Minibinder design against a Pseudomonas restriction endonuclease

Target, a restriction endonuclease from Pseudomonas: MLSTFAKGDLFEEQVFQFLSREIGEGRFFCRPEHCRIFRKRRYYSRDREDDIVFDIAIEIFLPGQPKPSMIVLVECKNYAGTVPVGDIEEFGAKIRQVAGFNAKGIFVSASAFQSGTINIATNQGFGVIRYFPDEGFQWELARALLTCHRHC

Starting binder: MRLWRRRVGDAVVELMRNPQGRLYARARHRRDGRRIEVIVPLGPVESDDDIEIEAELAAFLMLIAGAVSERTRRELADELAEAAREALRRR

All structures and binding effects described here were computed, and none was measured.

Round 1. Binder Glu56, which lay against target Phe29 from the first helix, was changed to His. The variant was predicted to bind worse than the parent sequence and was dropped. It could not be placed reliably on the target, leaving the cause unclear.

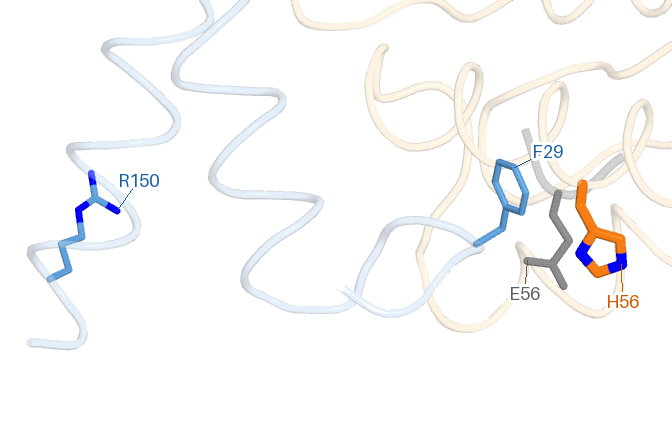
Glu56 to His near target Phe29 and Arg150, with the old side chain gray, the new one orange and target residues blue. The close-ups each come from a single predicted structure, whose polar contacts are dashed; a bond that most other predictions lack is treated as absent in the text.

Round 2. Phe60 to Arg, Ala65 to Val and Glu70 to Tyr were combined. On the target, Phe60 had contacted Leu19, Glu22, Arg27 and Phe28, Ala65 had grazed Ile129 and Tyr131, and Glu70 had met Cys148. The predicted effect was negative. No dependable pose emerged; a charge in place of the packed ring may have been costly, but no substitution was isolated.

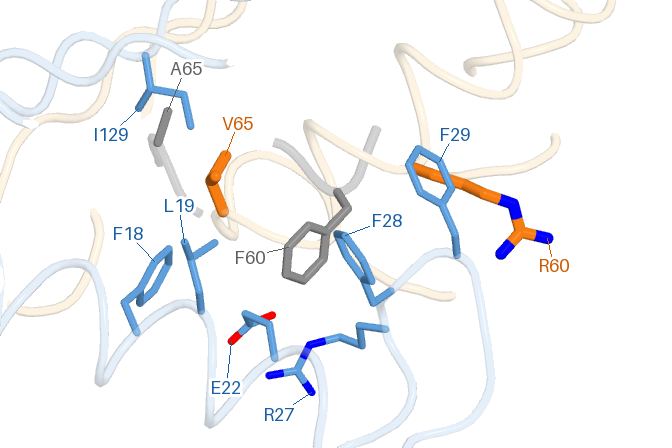
Phe60 to Arg and Ala65 to Val, with target Leu19, Glu22, Arg27, Phe28 and Ile129.

Round 3. The substitutions were Gly43 to Ala, Leu57 to Val and Ile64 to Met. The loop backbone at Gly43 had hydrogen-bonded to target Lys104, while Leu57 had touched target Phe29 and Lys104, and Ile64 target Phe18. This variant scored below the parent sequence. Its placement was uncertain, though valine may have been too short at position 57.

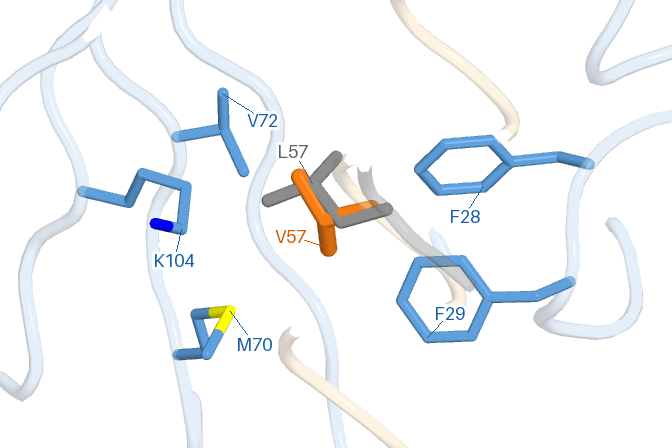
Leu57 to Val among target Phe28, Phe29, Met70, Val72 and Lys104.

Round 4. Phe60 to Met alone replaced the first-helix ring resting on target Leu19, Glu22, Arg27 and Phe28. The modelled interaction got weaker, with no well-defined complex. Methionine is also hydrophobic, so the ring's shape or rigidity probably mattered.

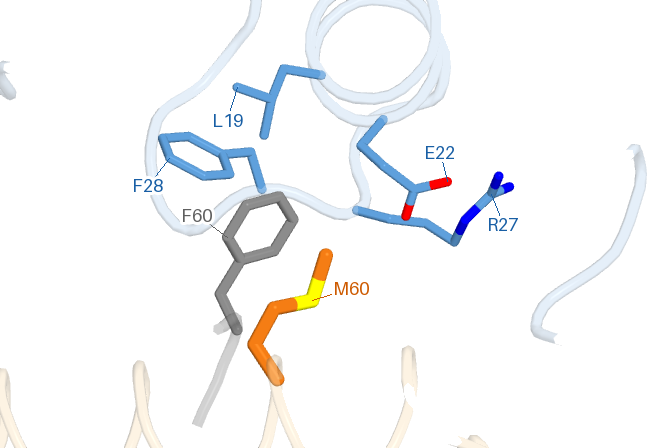
Phe60 to Met beside target Leu19, Glu22, Arg27 and Phe28.

Round 5. Pro41 to Gly came with Ile64 to Leu and Arg71 to Asp. Pro41, in the fourth strand, had contacted target Gly125 and Phe126, its backbone bonding to Lys104. Ile64 had touched target Phe18, and Arg71 had brushed target Leu146. Predicted binding was about unchanged, and the parent sequence stayed. In a shifted pose, Gly41 traded packing for a backbone hydrogen bond with target Phe126, and Leu64 also reached target Ile129. Gains and losses may have cancelled.

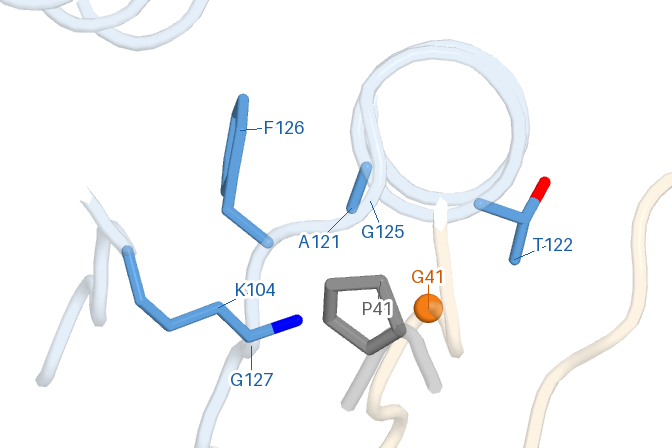
Pro41 to Gly near target Lys104, Gly125 and Phe126.

Round 6. Pro41 to Leu, Leu63 to His and Glu70 to Lys were made together. Pro41 had engaged target Lys104, Gly125 and Phe126, Leu63 had skimmed target Glu22, and Glu70 had lain on target Cys148. The design was predicted to bind worse. Without a trustworthy pose, the loss could not be traced to any contact.

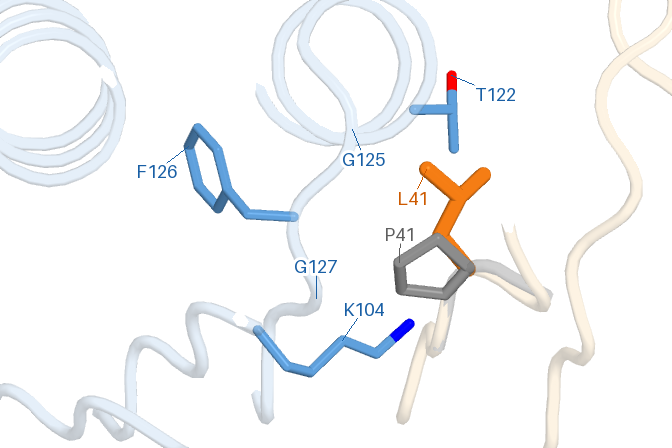
Pro41 to Leu near target Lys104, Gly125 and Phe126.

Round 7. Val40 to Gln altered a fourth-strand residue in marginal contact with target Gly127. The predicted effect was positive, and this became the parent sequence. Gln40 was equally peripheral, but the pose moved: binder Leu57 exchanged target Lys104 for Ile106, and binder Pro41 lost its bond to that lysine. The glutamine's own contacts did not explain the gain.

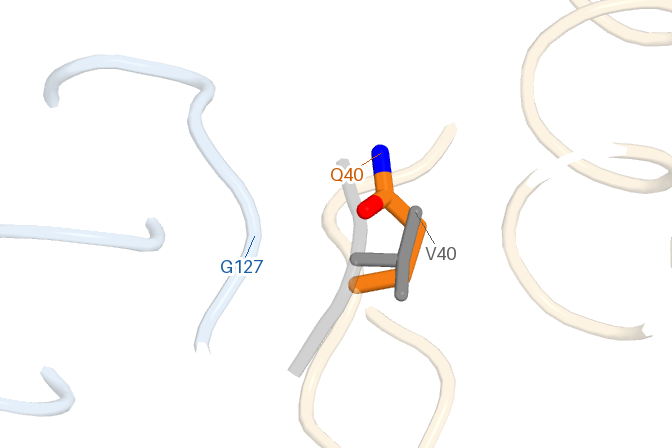
Val40 to Gln beside target Gly127.

Round 8. Val38, a fourth-strand residue set against target Ile129, was changed to Ile. The variant scored far below the parent sequence and had no reliable binding pose. There may have been little room for an extra carbon where the binder and target strands paired.

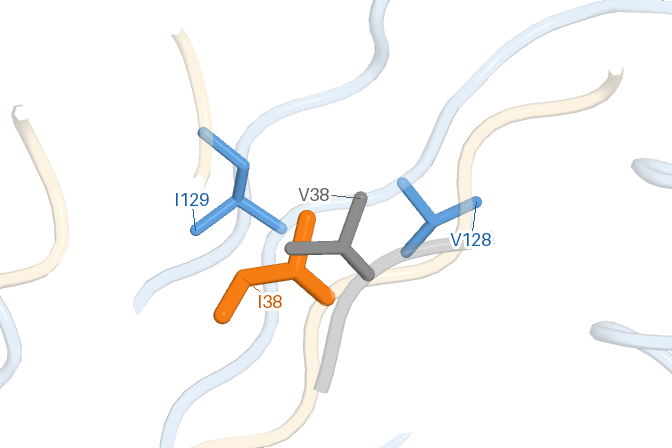
Val38 to Ile beside target Val128 and Ile129.

Round 9. Ile51 to Leu, Leu57 to Trp and Arg71 to Glu were combined. Only Leu57 had made steady contact, with target Phe29 and Ile106. The modelled interaction got stronger, and all three were carried forward. Trp57 spanned target Phe29, Val72, Lys104 and Ile106. As the pose shifted, the binder's Ala65 backbone bonded to target Tyr131, while binder Ile53 and Glu56 lost their packing. The broad indole plausibly covered this largely hydrophobic patch better, though it was not tested alone.

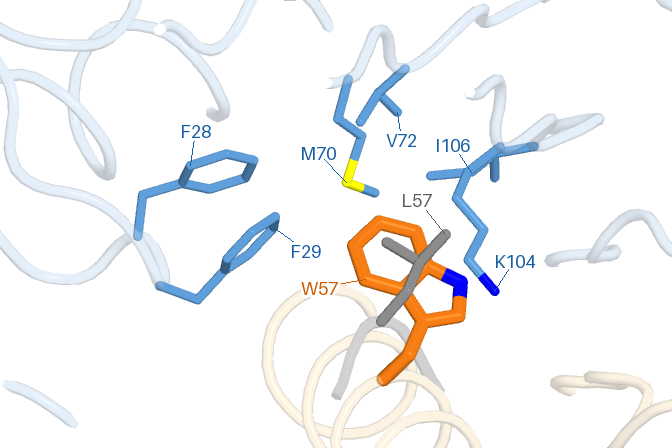
Leu57 to Trp among target Phe29, Val72, Lys104 and Ile106.

Round 10. Ile53 to Phe changed a first-helix residue that no longer touched the target consistently. The result was predicted to bind better and was kept. With another shift in pose, Phe53 settled against target Phe29 and Met70. Its longer reach probably recovered the hydrophobic contact that isoleucine had lost.

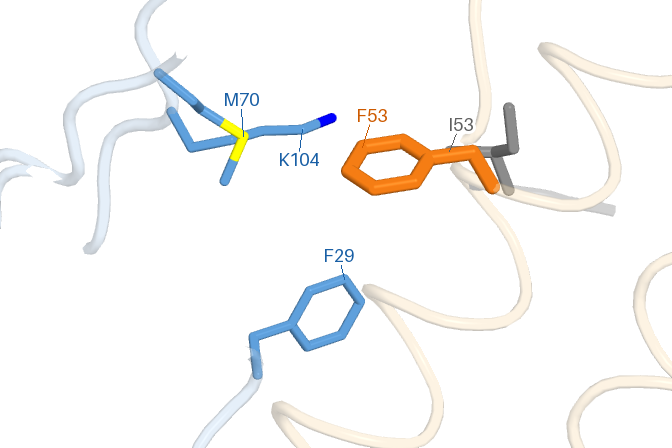
Ile53 to Phe with target Phe29, Met70 and Lys104.

Round 11. Gln20 to Glu altered a binder loop residue that had hydrogen-bonded to Asn119 and Asn123 on a target helix. The predicted effect was negative. Glu20 still touched target Asn123 but formed neither bond, perhaps because a carboxylate, unlike an amide, cannot donate hydrogen bonds.

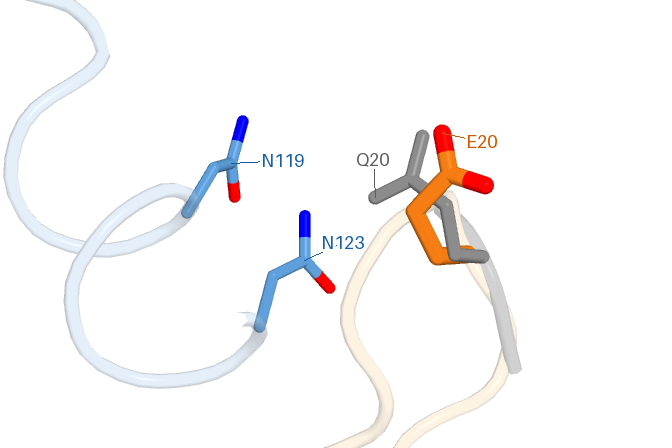
Gln20 to Glu beside target Asn119 and Asn123.

Round 12. Phe60, by now lying on target Phe28 and Phe29, was changed to Val. The modelled interaction got much weaker. Val60 reached only Phe29, and binder Asn18, Gln20 and Tyr24 lost contacts with the target helix. A small branched side chain apparently could not replace the ring.

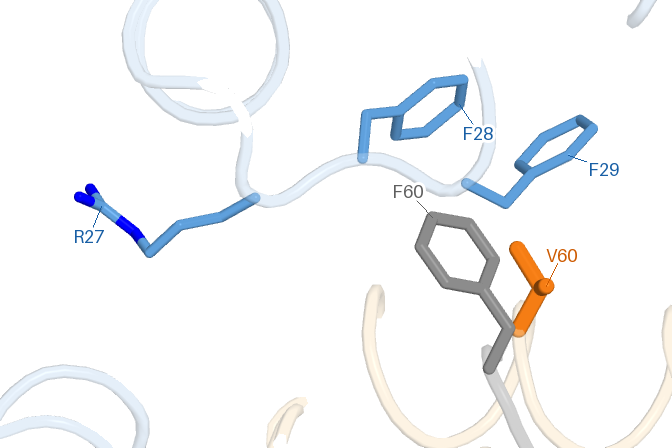
Phe60 to Val beside target Arg27, Phe28 and Phe29.

Round 13. Pro41 to Thr replaced a residue nestled against target Thr122, Gly125 and Phe126. It scored below the parent sequence. Thr41 bonded to the backbone of target Thr122 but left Phe126. Elsewhere in the binder, Gln40 gained hydrogen bonds, while Tyr24 and Leu61 lost some packing. The added bonds seemingly did not repay the lost hydrophobic contact.

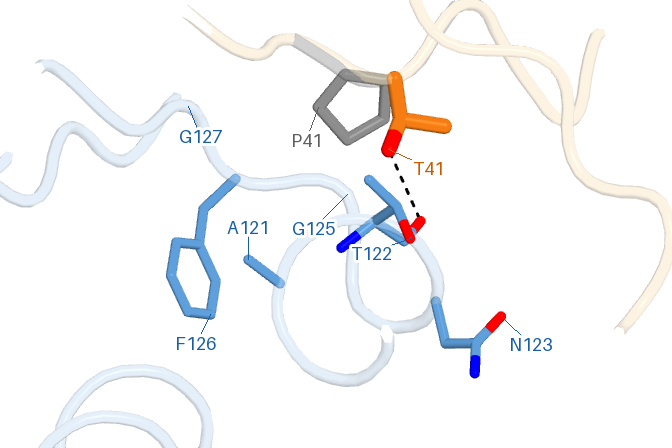
Pro41 to Thr near target Thr122, Gly125, Phe126 and Gly127.

Round 14. Thr72 to Ala changed a second-helix position with no lasting target contact. The variant scored above the parent sequence and replaced it. Ala72 made no steady contact either, so the interface offered no explanation; alanine's preference for helices may have helped the fold.

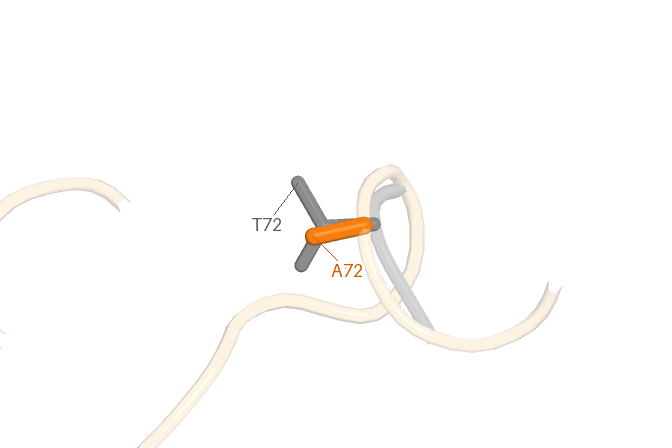
Thr72 to Ala, with no target residue close enough to draw.

Round 15. The substitutions were Arg34 to Glu, Glu37 to Ile and Glu71 to Asp. Only Glu37 had engaged the target steadily, touching Phe132 and forming a salt bridge and backbone bond with Arg130. The design was predicted to bind far worse. The pose shifted, Ile37 kept only the backbone bond, and binder Arg35 lost its backbone pairing with target Phe132. Disruption along this strand probably outweighed a new salt bridge from Asp71 to target Arg150, although the substitutions were not separated.

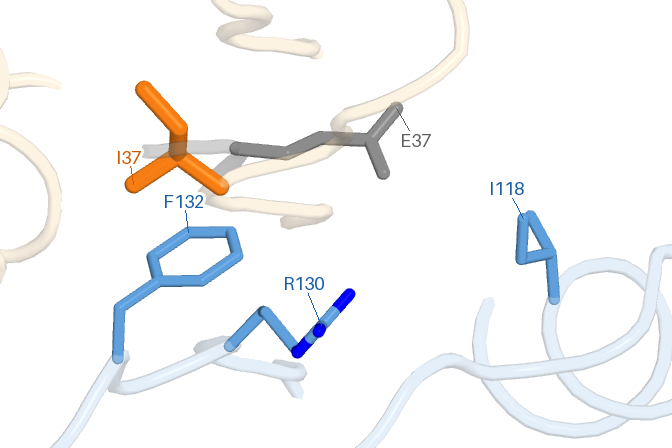
Glu37 to Ile with target Ile118, Arg130 and Phe132.

Round 16. Gln20 to Gly, Trp57 to Phe and Ala65 to Pro were made together. Gln20 had bonded to target Asn119 and Asn123, and Trp57 had covered target Phe29, Met70, Val72, Lys104 and Ile106. Ala65 had touched target Ile129 and bonded to Tyr131. The predicted effect was strongly negative. In the altered pose, Gly20 and Pro65 lacked steady contacts, and Phe57 missed target Met70. Any of these losses could have contributed, as could proline distorting the helix.

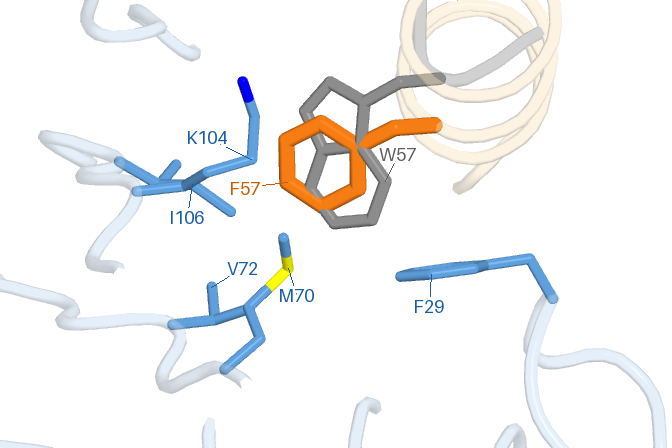
Trp57 to Phe among target Phe29, Met70, Val72, Lys104 and Ile106.

Round 17. Arg35 to Gln accompanied Glu56 to Asp and Glu71 to Gln. Arg35 had packed against target Phe132 and paired with its backbone, Glu56 had grazed target Phe29, and Glu71 had lacked stable contact. The variant scored about level with the parent sequence, which was retained. Gln35 preserved both interactions, though binder Glu37 slipped off Phe132. The pairing evidently did not require arginine.

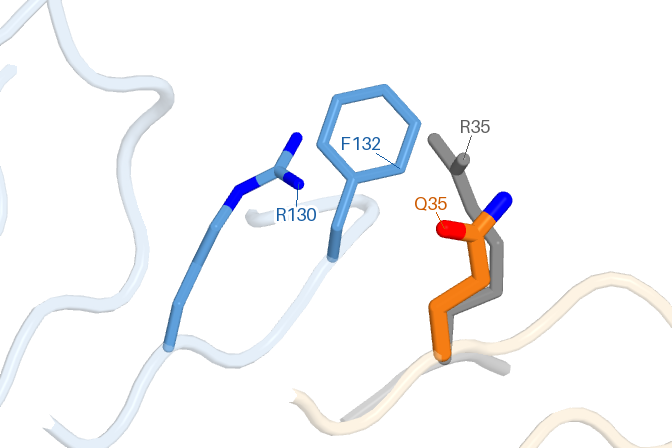
Arg35 to Gln near target Arg130 and Phe132.

The best design came from round 14 and was predicted to bind far better than the start, with a confidently modelled interface. It carried Val40 to Gln, Ile51 to Leu, Ile53 to Phe, Leu57 to Trp, Arg71 to Glu and Thr72 to Ala.

Final binder: MRLWRRRVGDAVVELMRNPQGRLYARARHRRDGRRIEVIQPLGPVESDDDLEFEAEWAAFLMLIAGAVSEEARRELADELAEAAREALRRR

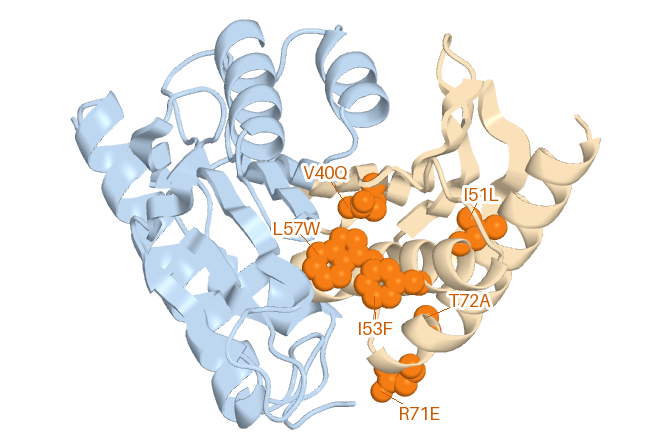
The final complex, with the target pale blue, the binder pale orange and side chains that differ from the start as orange spheres.

The predictions favored large aromatic side chains along the binder's first helix: Phe53, Trp57 and Phe60 surrounded target Phe29 and together reached Phe28, Met70, Val72 and Ile106. Single substitutions supported both phenylalanines, whereas the evidence for tryptophan came from combinations. The preferred designs also paired the backbones of binder residues 35, 37 and 39 with target Phe132, Arg130 and Val128. They kept Glu37 with its salt bridge, compact Val38 and the Pro41 ring on that strand, and an amide at binder position 20 facing target Asn119 and Asn123. Binder Gln40 and Ala72 helped for reasons the contacts left open. The predictions argued against removing the ring at position 60, enlarging Val38, making position 20 acidic, or giving up hydrophobic packing for extra hydrogen bonds around position 41.